# Designing a minibinder against a Hymenobacter protein

The target, a beta-hexosaminidase bacterial type N-terminal domain-containing protein from Hymenobacter, has this sequence: MLRYVLLLSGLLFLTAVPTFAQTGGLRTKPIDFDNTIVLTLPDEGPAAWKRAGRLIAQRGYPIRFASPELLTLSTEVMGARKATPLGFTVAVNGHELHLRGFTSYTDIASYQTSSSAQLLLIEYMDSGNARGRQWQELEDVARLLGGTRQYTRVGID

The starting binder, 81 residues long, is: GVTVKELKEEMLKLFKEYRKTKDVKNARKKIKDFIKKNKKKAKSKKVKQVMKDVEIIFKNSPGVDIGDVSYLIYVEIRRNV

A model of the two together, with the target as the first chain:
Amino acid sequence: MLRYVLLLSGLLFLTAVPTFAQTGGLRTKPIDFDNTIVLTLPDEGPAAWKRAGRLIAQRGYPIRFASPELLTLSTEVMGARKATPLGFTVAVNGHELHLRGFTSYTDIASYQTSSSAQLLLIEYMDSGNARGRQWQELEDVARLLGGTRQYTRVGID
Amino acid sequence: GVTVKELKEEMLKLFKEYRKTKDVKNARKKIKDFIKKNKKKAKSKKVKQVMKDVEIIFKNSPGVDIGDVSYLIYVEIRRNV
């Protein structure tokens, strides 16, 4: 319950601020702490949303929450493809698909913190470690979805 | 006393330093020193809890890449600002 409330709150925050997917400063290359890949797709709305959900599920990330009304979805967190642990959120507005990764990276430390149930958005770090592999999986999903790929950071200082 | 914002900025500096130097031993020492120093400076209930959580992350990650540990500590602090 709490874990999903935090995920949904983060997702709703991102979709509720006039689909704040339209943050200024879309860039063609990521910079440190970017957390969102914005795809401009040839398809749109429900079609893009459905296609994204199907592709992500087929890649090994079961859908956990989906709202056809808001054109949003999120997955379970999985250890697939060496990018452990990782899940995705998708929000579609017109031809724009906003893709974010999240982790329940609750290694032995996170379950004992005051914030222990909170999920973390995957951020771009110029790093070859686990964080870099998670970002690379996010990039790989974006590549499979297609379109013009841009990057931004939303909702985090 | 020390604020959560000050902890965030200090830890960000350590994280960026490691990315530049790739000196694992030095980074572990600096994070350990960061924790020791700031536990002593923690006065408010919120800051004390943040430092407790940071120490938990550091102590329970002995085999984890120090870049990952540094990032996780930074994020834990940041989300409490």
């Amino acid at each position: 319950m709490l874990r999903y409330v935090l995920l949904l709150s983060g997702l709703l925050f991102l979709t509720a601020v006039p689909t704040f997917a339209q943050t200024g400063g879309l860039r063609t290359k990521p910079i440190d702490f970017d957390n969102t890949i914005v795809l401009t797709l040839p398809d749109e709305g429900p079609a893009a949303w459905k296609r994204a959900g199907r592709l992500i599920a087929q890649r090994g990330y079961p859908i956990r929450f989906a709202s056809p009304e808001l054109l949003t979805l999120s997955t379970e967190v999985m250890g697939a493809r060496k990018a452990t642990p990782l899940g995705f959120t998708v929000a579609v507005n017109g031809h724009e698909l906003h893709l974010r990764g999240f982790t329940s990276y609750t290694d032995i430390a996170s379950y004992q913190t005051s914030s222990s149930a909170q999920l973390l958005l995957i951020e771009y770090m110029d790093s070859g470690n686990a964080r870099g592999r998670q970002w690379q999986e996010l990039e790989d999903v974006a590549r499979l979805l297609g379109g013009t790929r841009q990057y931004t950071r939303v909702g985090i200082d | 006393g020390v604020t959560v914002k000050e902890l965030k900025e200090e830890m960000l500096k350590l994280f960026k330093e490691y990315r530049k130097t790739k000196d694992v031993k030095n980074a572990r020492k600096k994070i350990k020193d960061f924790i020791k120093k700031n536990k002593k400076k923690a006065k408010s209930k919120k800051v004390k809890q943040v430092m407790k959580d940071v120490e938990i992350i550091f102590k329970n990650s002995p085999g984890v890449d120090i870049g990952d540990v540094s990032y996780l500590i930074y994020v834990e602090i940041r989300r409490n600002v």

The site on the target is mostly loops, including D32, F33 and much of the stretch from Y111 to N129, with Y105 and R131 in helices and L120 in a strand. The binder meets it with helices 1, 3 and 4. Each round changes binder residues in the baseline, the best design so far. All structures and effects on binding come from computation, not experiment.

## 1. What does L12→I/R19→N/D53→L/R79→E do?

The variant scores far below the baseline, and its placement on the target is uncertain. In the baseline, L12 rests on target F33, R19 forms a salt bridge with target D32, D53 hydrogen-bonds to target S114, and R79 to target Q118. Removing or reversing three charges could disrupt those polar links, but no single change can be blamed.

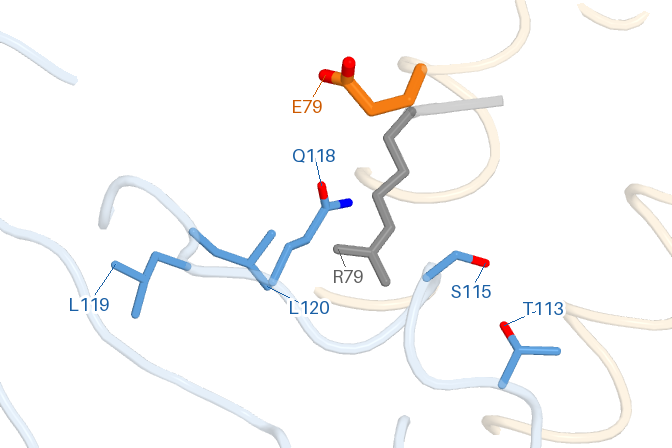
R79→E is shown near target S115, Q118 and L120, with the old side chain gray, the new one orange and target residues blue. In every panel, a dashed line is a polar contact in that particular model; a bond that most other predictions lack is treated as absent in the text.

## 2. How does K8→H/D68→A fare?

Predicted affinity decreases sharply, and no reliable binding arrangement emerges. Binder K8 pairs with target D157, while binder D68 pairs with target R131 and hydrogen-bonds to target N129. Histidine is mostly uncharged and alanine has no polar tip, so both salt bridges are probably forfeited.

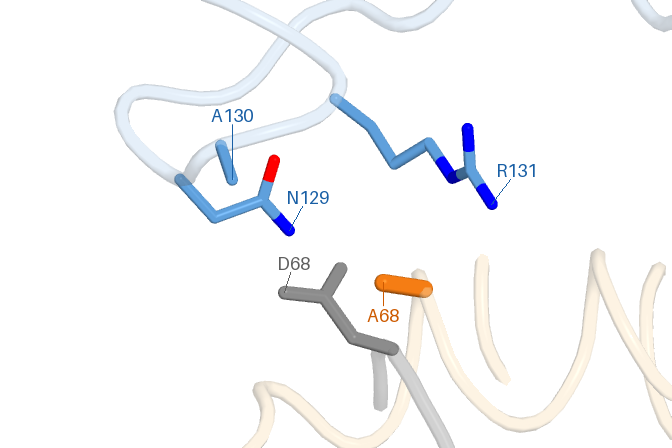
D68→A is shown with target N129, A130 and R131.

## 3. What follows from K8→S/D53→N/G67→H/Y74→W?

The set is predicted to be strongly deleterious, with no dependable docking. Serine cannot replace K8's salt bridge, and asparagine may accept hydrogen bonds from target S114 less well than D53. The other changes add bulk where G67 grazes target N129 and Y74 meets target F33, so crowding is also possible.

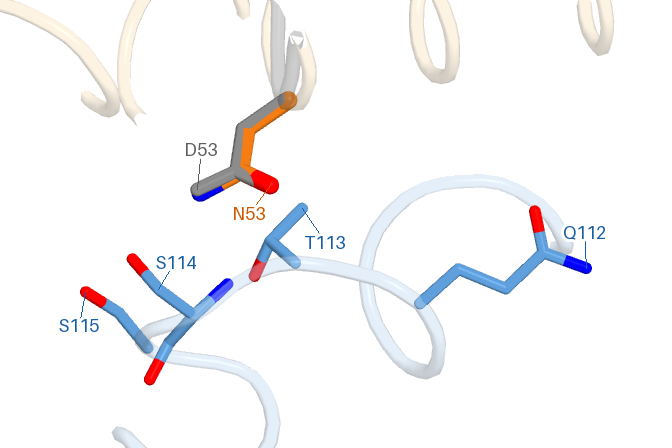
D53→N, overlaid on the earlier design's pose, is shown with target Q112 through S115.

## 4. Where does L12→K/N60→H/L72→T/R78→I land?

It lands far below the baseline in predicted affinity, and its position is unresolved. Threonine offers less nonpolar surface than L72, which lies against target Y105, and isoleucine cannot keep R78's salt bridge with target E123. Those losses may matter, though the changes beside target F33 (binder 12) and A109 (binder 60) cannot be separated from them.

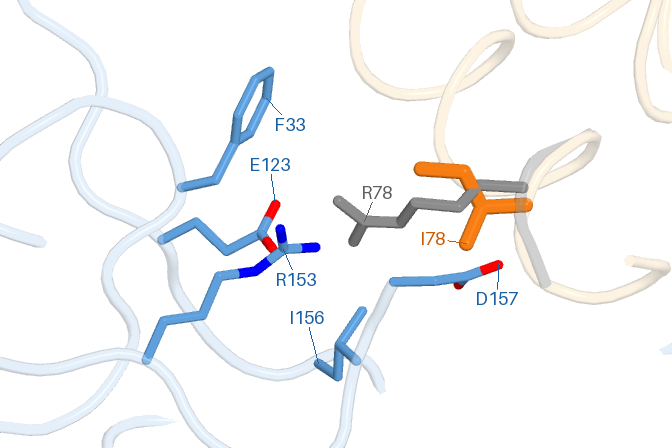
R78→I, overlaid on the earlier design's pose, is shown with target E123, R153 and I156.

## 5. What is the effect of R19→M/N60→G?

The pair is predicted to be neutral and is not kept. Binder M19 gives up the salt bridge to target D32 and only brushes the target's S127–A130 stretch, while position 60 shifts its faint contact from target A109 to S110. Binder D68's hydrogen bond to target N129 goes too, as does some packing against target S114. The D32 bridge therefore looks dispensable.

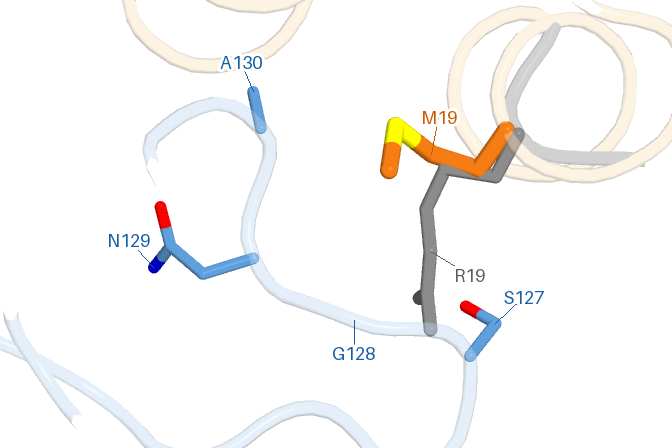
R19→M is shown with target S127 through A130, with the old binder overlaid on the new pose.

## 6. What happens with L12→F/Y74→F?

This variant scores far below the baseline and cannot be placed with confidence. Both original residues touch target F33, from helices 1 and 4. A ring at 12 may crowd that spot, or the hydroxyl at 74 may matter in a way the contacts do not reveal.

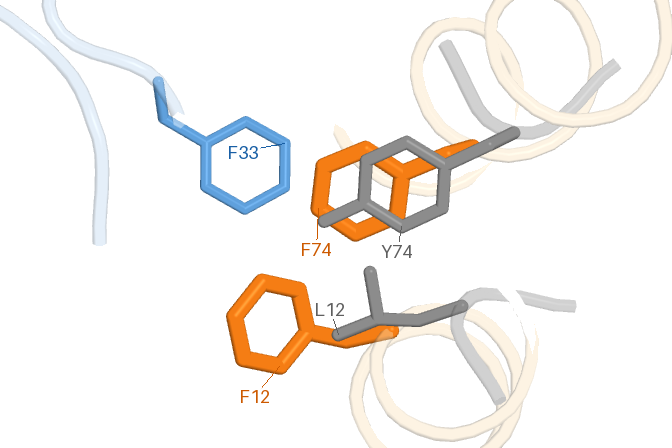
L12→F/Y74→F is shown with target F33.

## 7. How does R19→Y/L72→R/V75→M compare?

Predicted affinity decreases steeply, leaving the docking in doubt. Binder L72 and V75 cover target Y105 and L120, a largely nonpolar patch that may suit neither arginine's charge nor methionine's length. Tyrosine at 19 removes the bridge to target D32, though round 5 tolerates that loss.

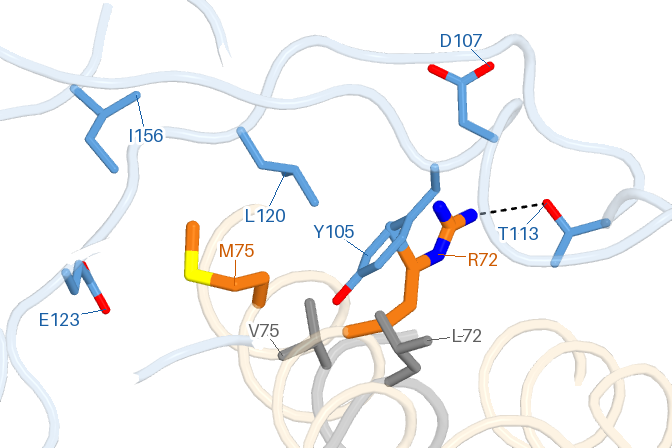
L72→R/V75→M is shown with target Y105, T113 and L120.

## 8. What comes of R19→M/L72→N/E76→H?

The combination is predicted to be deleterious, again without a trustworthy pose. Binder E76 only skims target T113 and S115, and M19 is tolerated in round 5. One suspect is thus the polar asparagine replacing L72 against target Y105, although it is not tested alone.

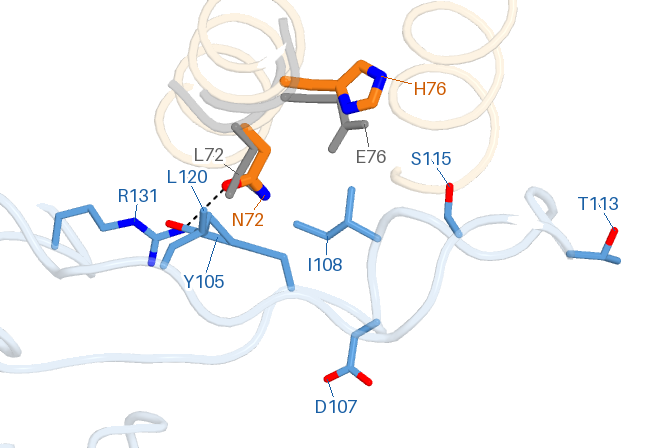
L72→N/E76→H is shown with target Y105, I108, T113 and S115.

## 9. What does K8→R/I56→V/N60→D do?

It scores far below the baseline, with an uncertain binding position. Arginine keeps the charge that K8 presents to target D157, and binder I56 and N60 make only glancing contact with target Q112 and A109. The contacts do not explain so large a drop.

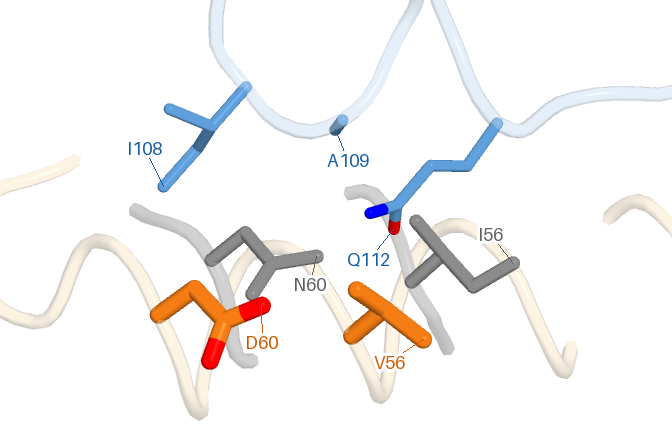
I56→V/N60→D, overlaid on the earlier design's pose, is shown with target I108, A109 and Q112.

## 10. How does D65→R/R79→S turn out?

A large decrease in affinity is predicted, and no convincing complex forms. Serine is probably too short to reach target S115 and Q118 as R79 does. Meanwhile, loop residue D65, at the edge of target N129, turns positive, which may be unwelcome in the region of target R131.

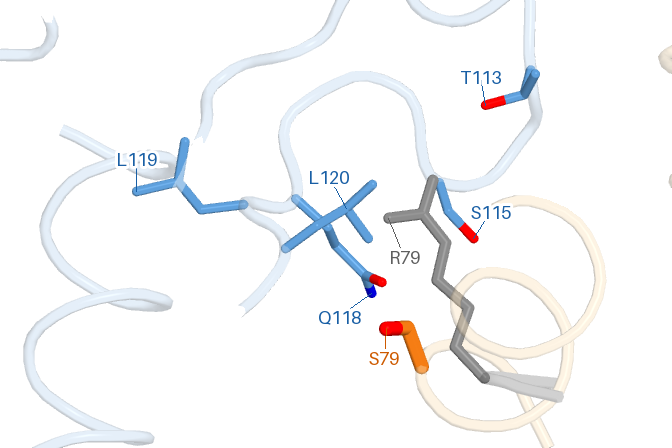
R79→S, overlaid on the earlier design's pose, is shown with target S115, Q118 and L120.

## 11. What about R19→A/Q49→M/D68→Q/E76→K?

These changes are predicted to be strongly deleterious, and the pose is unreliable. Glutamine stays polar but lacks the charge D68 offers target R131, echoing round 2. The variant also drops R19's bridge to target D32, alters Q49 against target S114 and reverses the charge at 76, so the cause remains open.

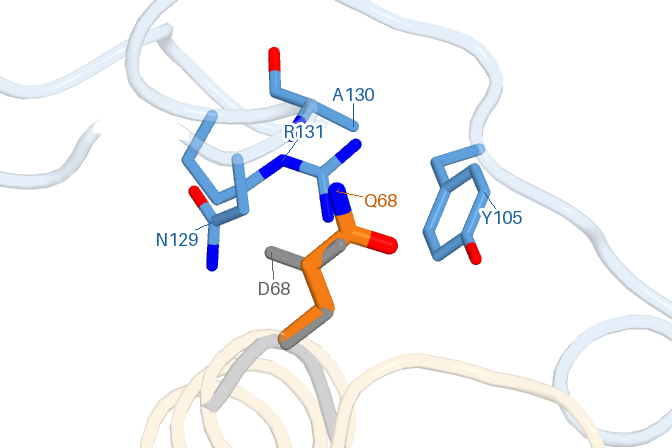
D68→Q, overlaid on the earlier design's pose, is shown with target N129, A130 and R131.

## 12. What results from L12→K/K16→L/D68→E?

Predicted affinity increases, and all three changes enter the baseline. Binder K16 has no lasting target contact, whereas L16 settles against target D32 and F33. K12 still touches F33, plausibly through its hydrocarbon stem. E68 keeps the salt bridge to target R131 but leaves target N129, which binder D65 now contacts. Binder R19 also gains contacts with target M125 and D126. Fuller cover of F33 may help, though no change is isolated.

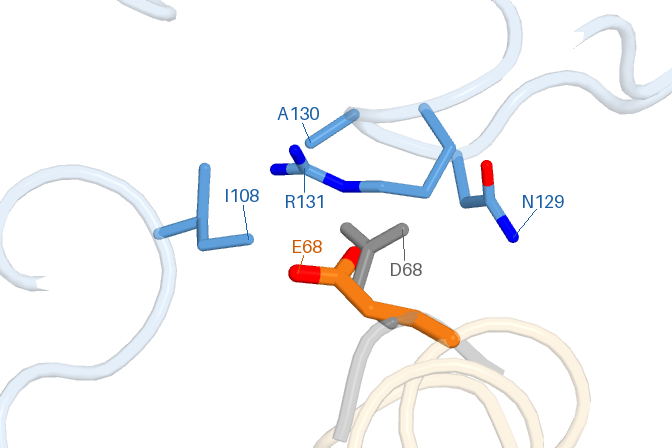
D68→E is shown with target I108, N129 and R131.

## 13. What is the effect of G67→A/E76→H?

The pair scores far below the new baseline. There, binder E76 hydrogen-bonds to target Y105, whereas H76 finds no stable partner. Binder A67, like the glycine, only grazes target M125 and N129. Smaller contacts shift elsewhere, but the lost hydrogen bond is a plausible cost.

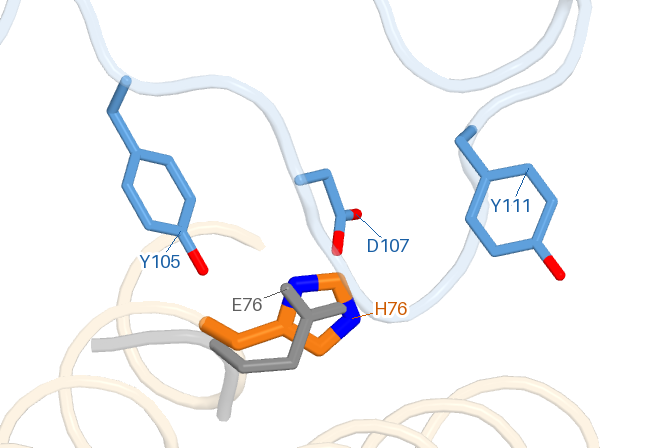
E76→H is shown with target Y105, D107 and Y111.

## 14. How does R19→M/G67→A/E76→H/R79→I fare?

This set is predicted to be beneficial, and all four changes are carried forward. Binder H76 now hydrogen-bonds to target Y105 and lies against it. I79 trades arginine's hydrogen bond to target Q118 for packing against Q118 and Y105. M19 keeps only light contact with target D32, M125 and D126, and A67 remains peripheral.

The difference from round 13 is R19→M/R79→I, so these two, singly or together, reverse the outcome. I79 may help seat H76 by sharing the Y105 ring.

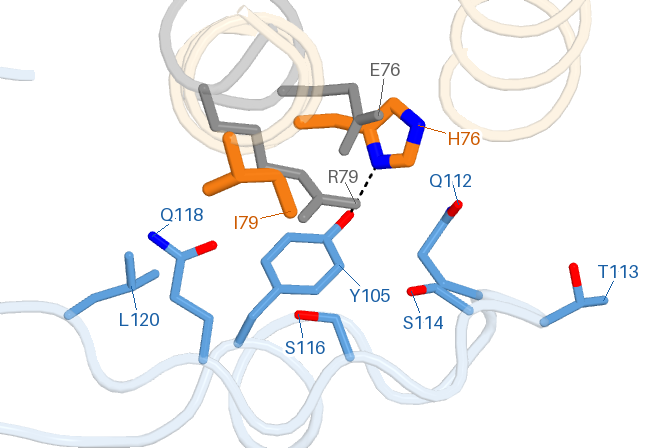
R79→I/E76→H is shown with target Y105, T113, Q118 and L120.

## 15. Where does F15→Y/A67→Y/H76→Y/R78→N land?

It scores far below the baseline, with no well-defined placement. The tyrosines add a hydroxyl where F15 meets target F33 and M125, much bulk near target N129, and a larger ring against target Y105. Asparagine also removes R78's salt bridge to target E123. Crowding, lost charge or both could be responsible.

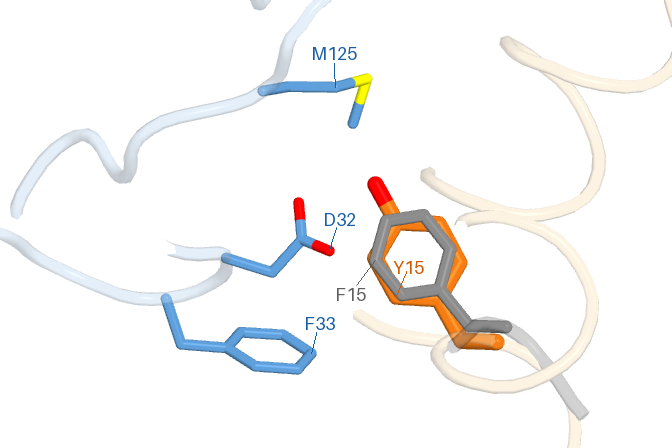
F15→Y, overlaid on the earlier design's pose, is shown with target D32, F33 and M125.

## 16. What follows from V64→E/V81→A?

The variant scores above the baseline and replaces it. Neither binder loop position touches the target consistently, before or after. Binder R78 is no longer close to the like-charged target R153, which could ease repulsion, but direct contacts do not account for the gain.

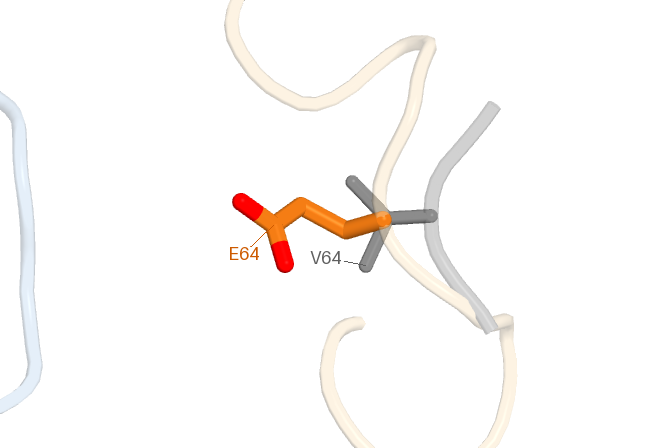
V64→E is shown, with no target residue close enough to draw.

## 17. What happens with L16→M/I79→N?

Predicted affinity decreases greatly, so the baseline stands. Binder M16 keeps target F33 but loses D32. N79 leaves target Y105 and only brushes Q118. Binder H76 also loses its hydrogen bond to Y105, L72 and D53 lose packing against target I108 and T113, and R78 again nears target R153. This fits the idea that I79 supports H76, though M16 may share the blame.

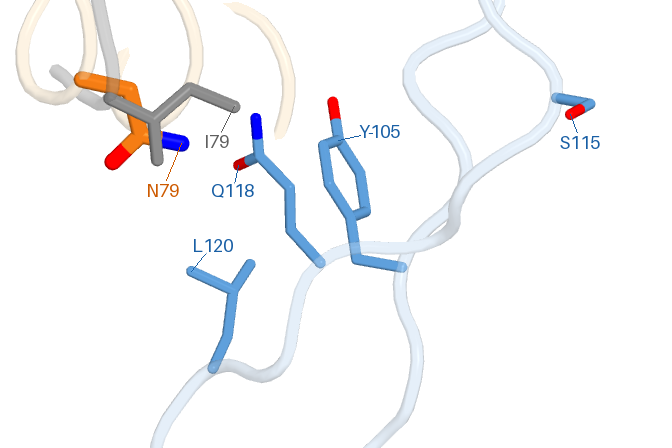
I79→N is shown with target Y105, S115, Q118 and L120.

## What this target wants from a binder

The best design is the one from round 16. It carries L12→K/K16→L/R19→M/V64→E/G67→A/D68→E/E76→H/R79→I/V81→A and scores far above the start, with a confidently modelled interface.

Its sequence is: GVTVKELKEEMKKLFLEYMKTKDVKNARKKIKDFIKKNKKKAKSKKVKQVMKDVEIIFKNSPGEDIAEVSYLIYVHIRINA

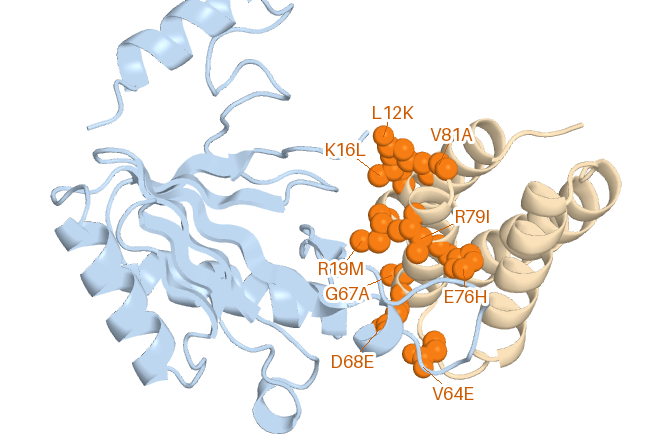
The whole final complex is shown with the target pale blue, the binder pale orange and side chains that differ from the start as orange spheres.

The predictions favor nonpolar cover for two target patches. Binder F15, L16, Y74 and the stem of K12 gather around target F33. On helix 4, V75, H76 and I79 meet target Y105, with V75 also reaching L120 and L72 resting on I108. Histidine at 76 is favored only alongside M19 and I79.

Around these patches, the predictions favor complementary charges: lysine at binder 8 for target D157, an acid at 68 for target R131, and arginine at 78 for target E123. Hydrogen bonds join binder Y71 to target E123, D53 to target S114, D65 to target N129, and H76 and N80 to target S115. The salt bridge from binder 19 to target D32 appears optional.

The predictions argue against neutralizing 68 or 78, replacing K8 or D53, putting polar or charged residues at 72, placing short polar or acidic ones at 79, and altering the aromatics at 15 and 74. Because every round combines changes, each of these preferences is an inference to test again in a new design.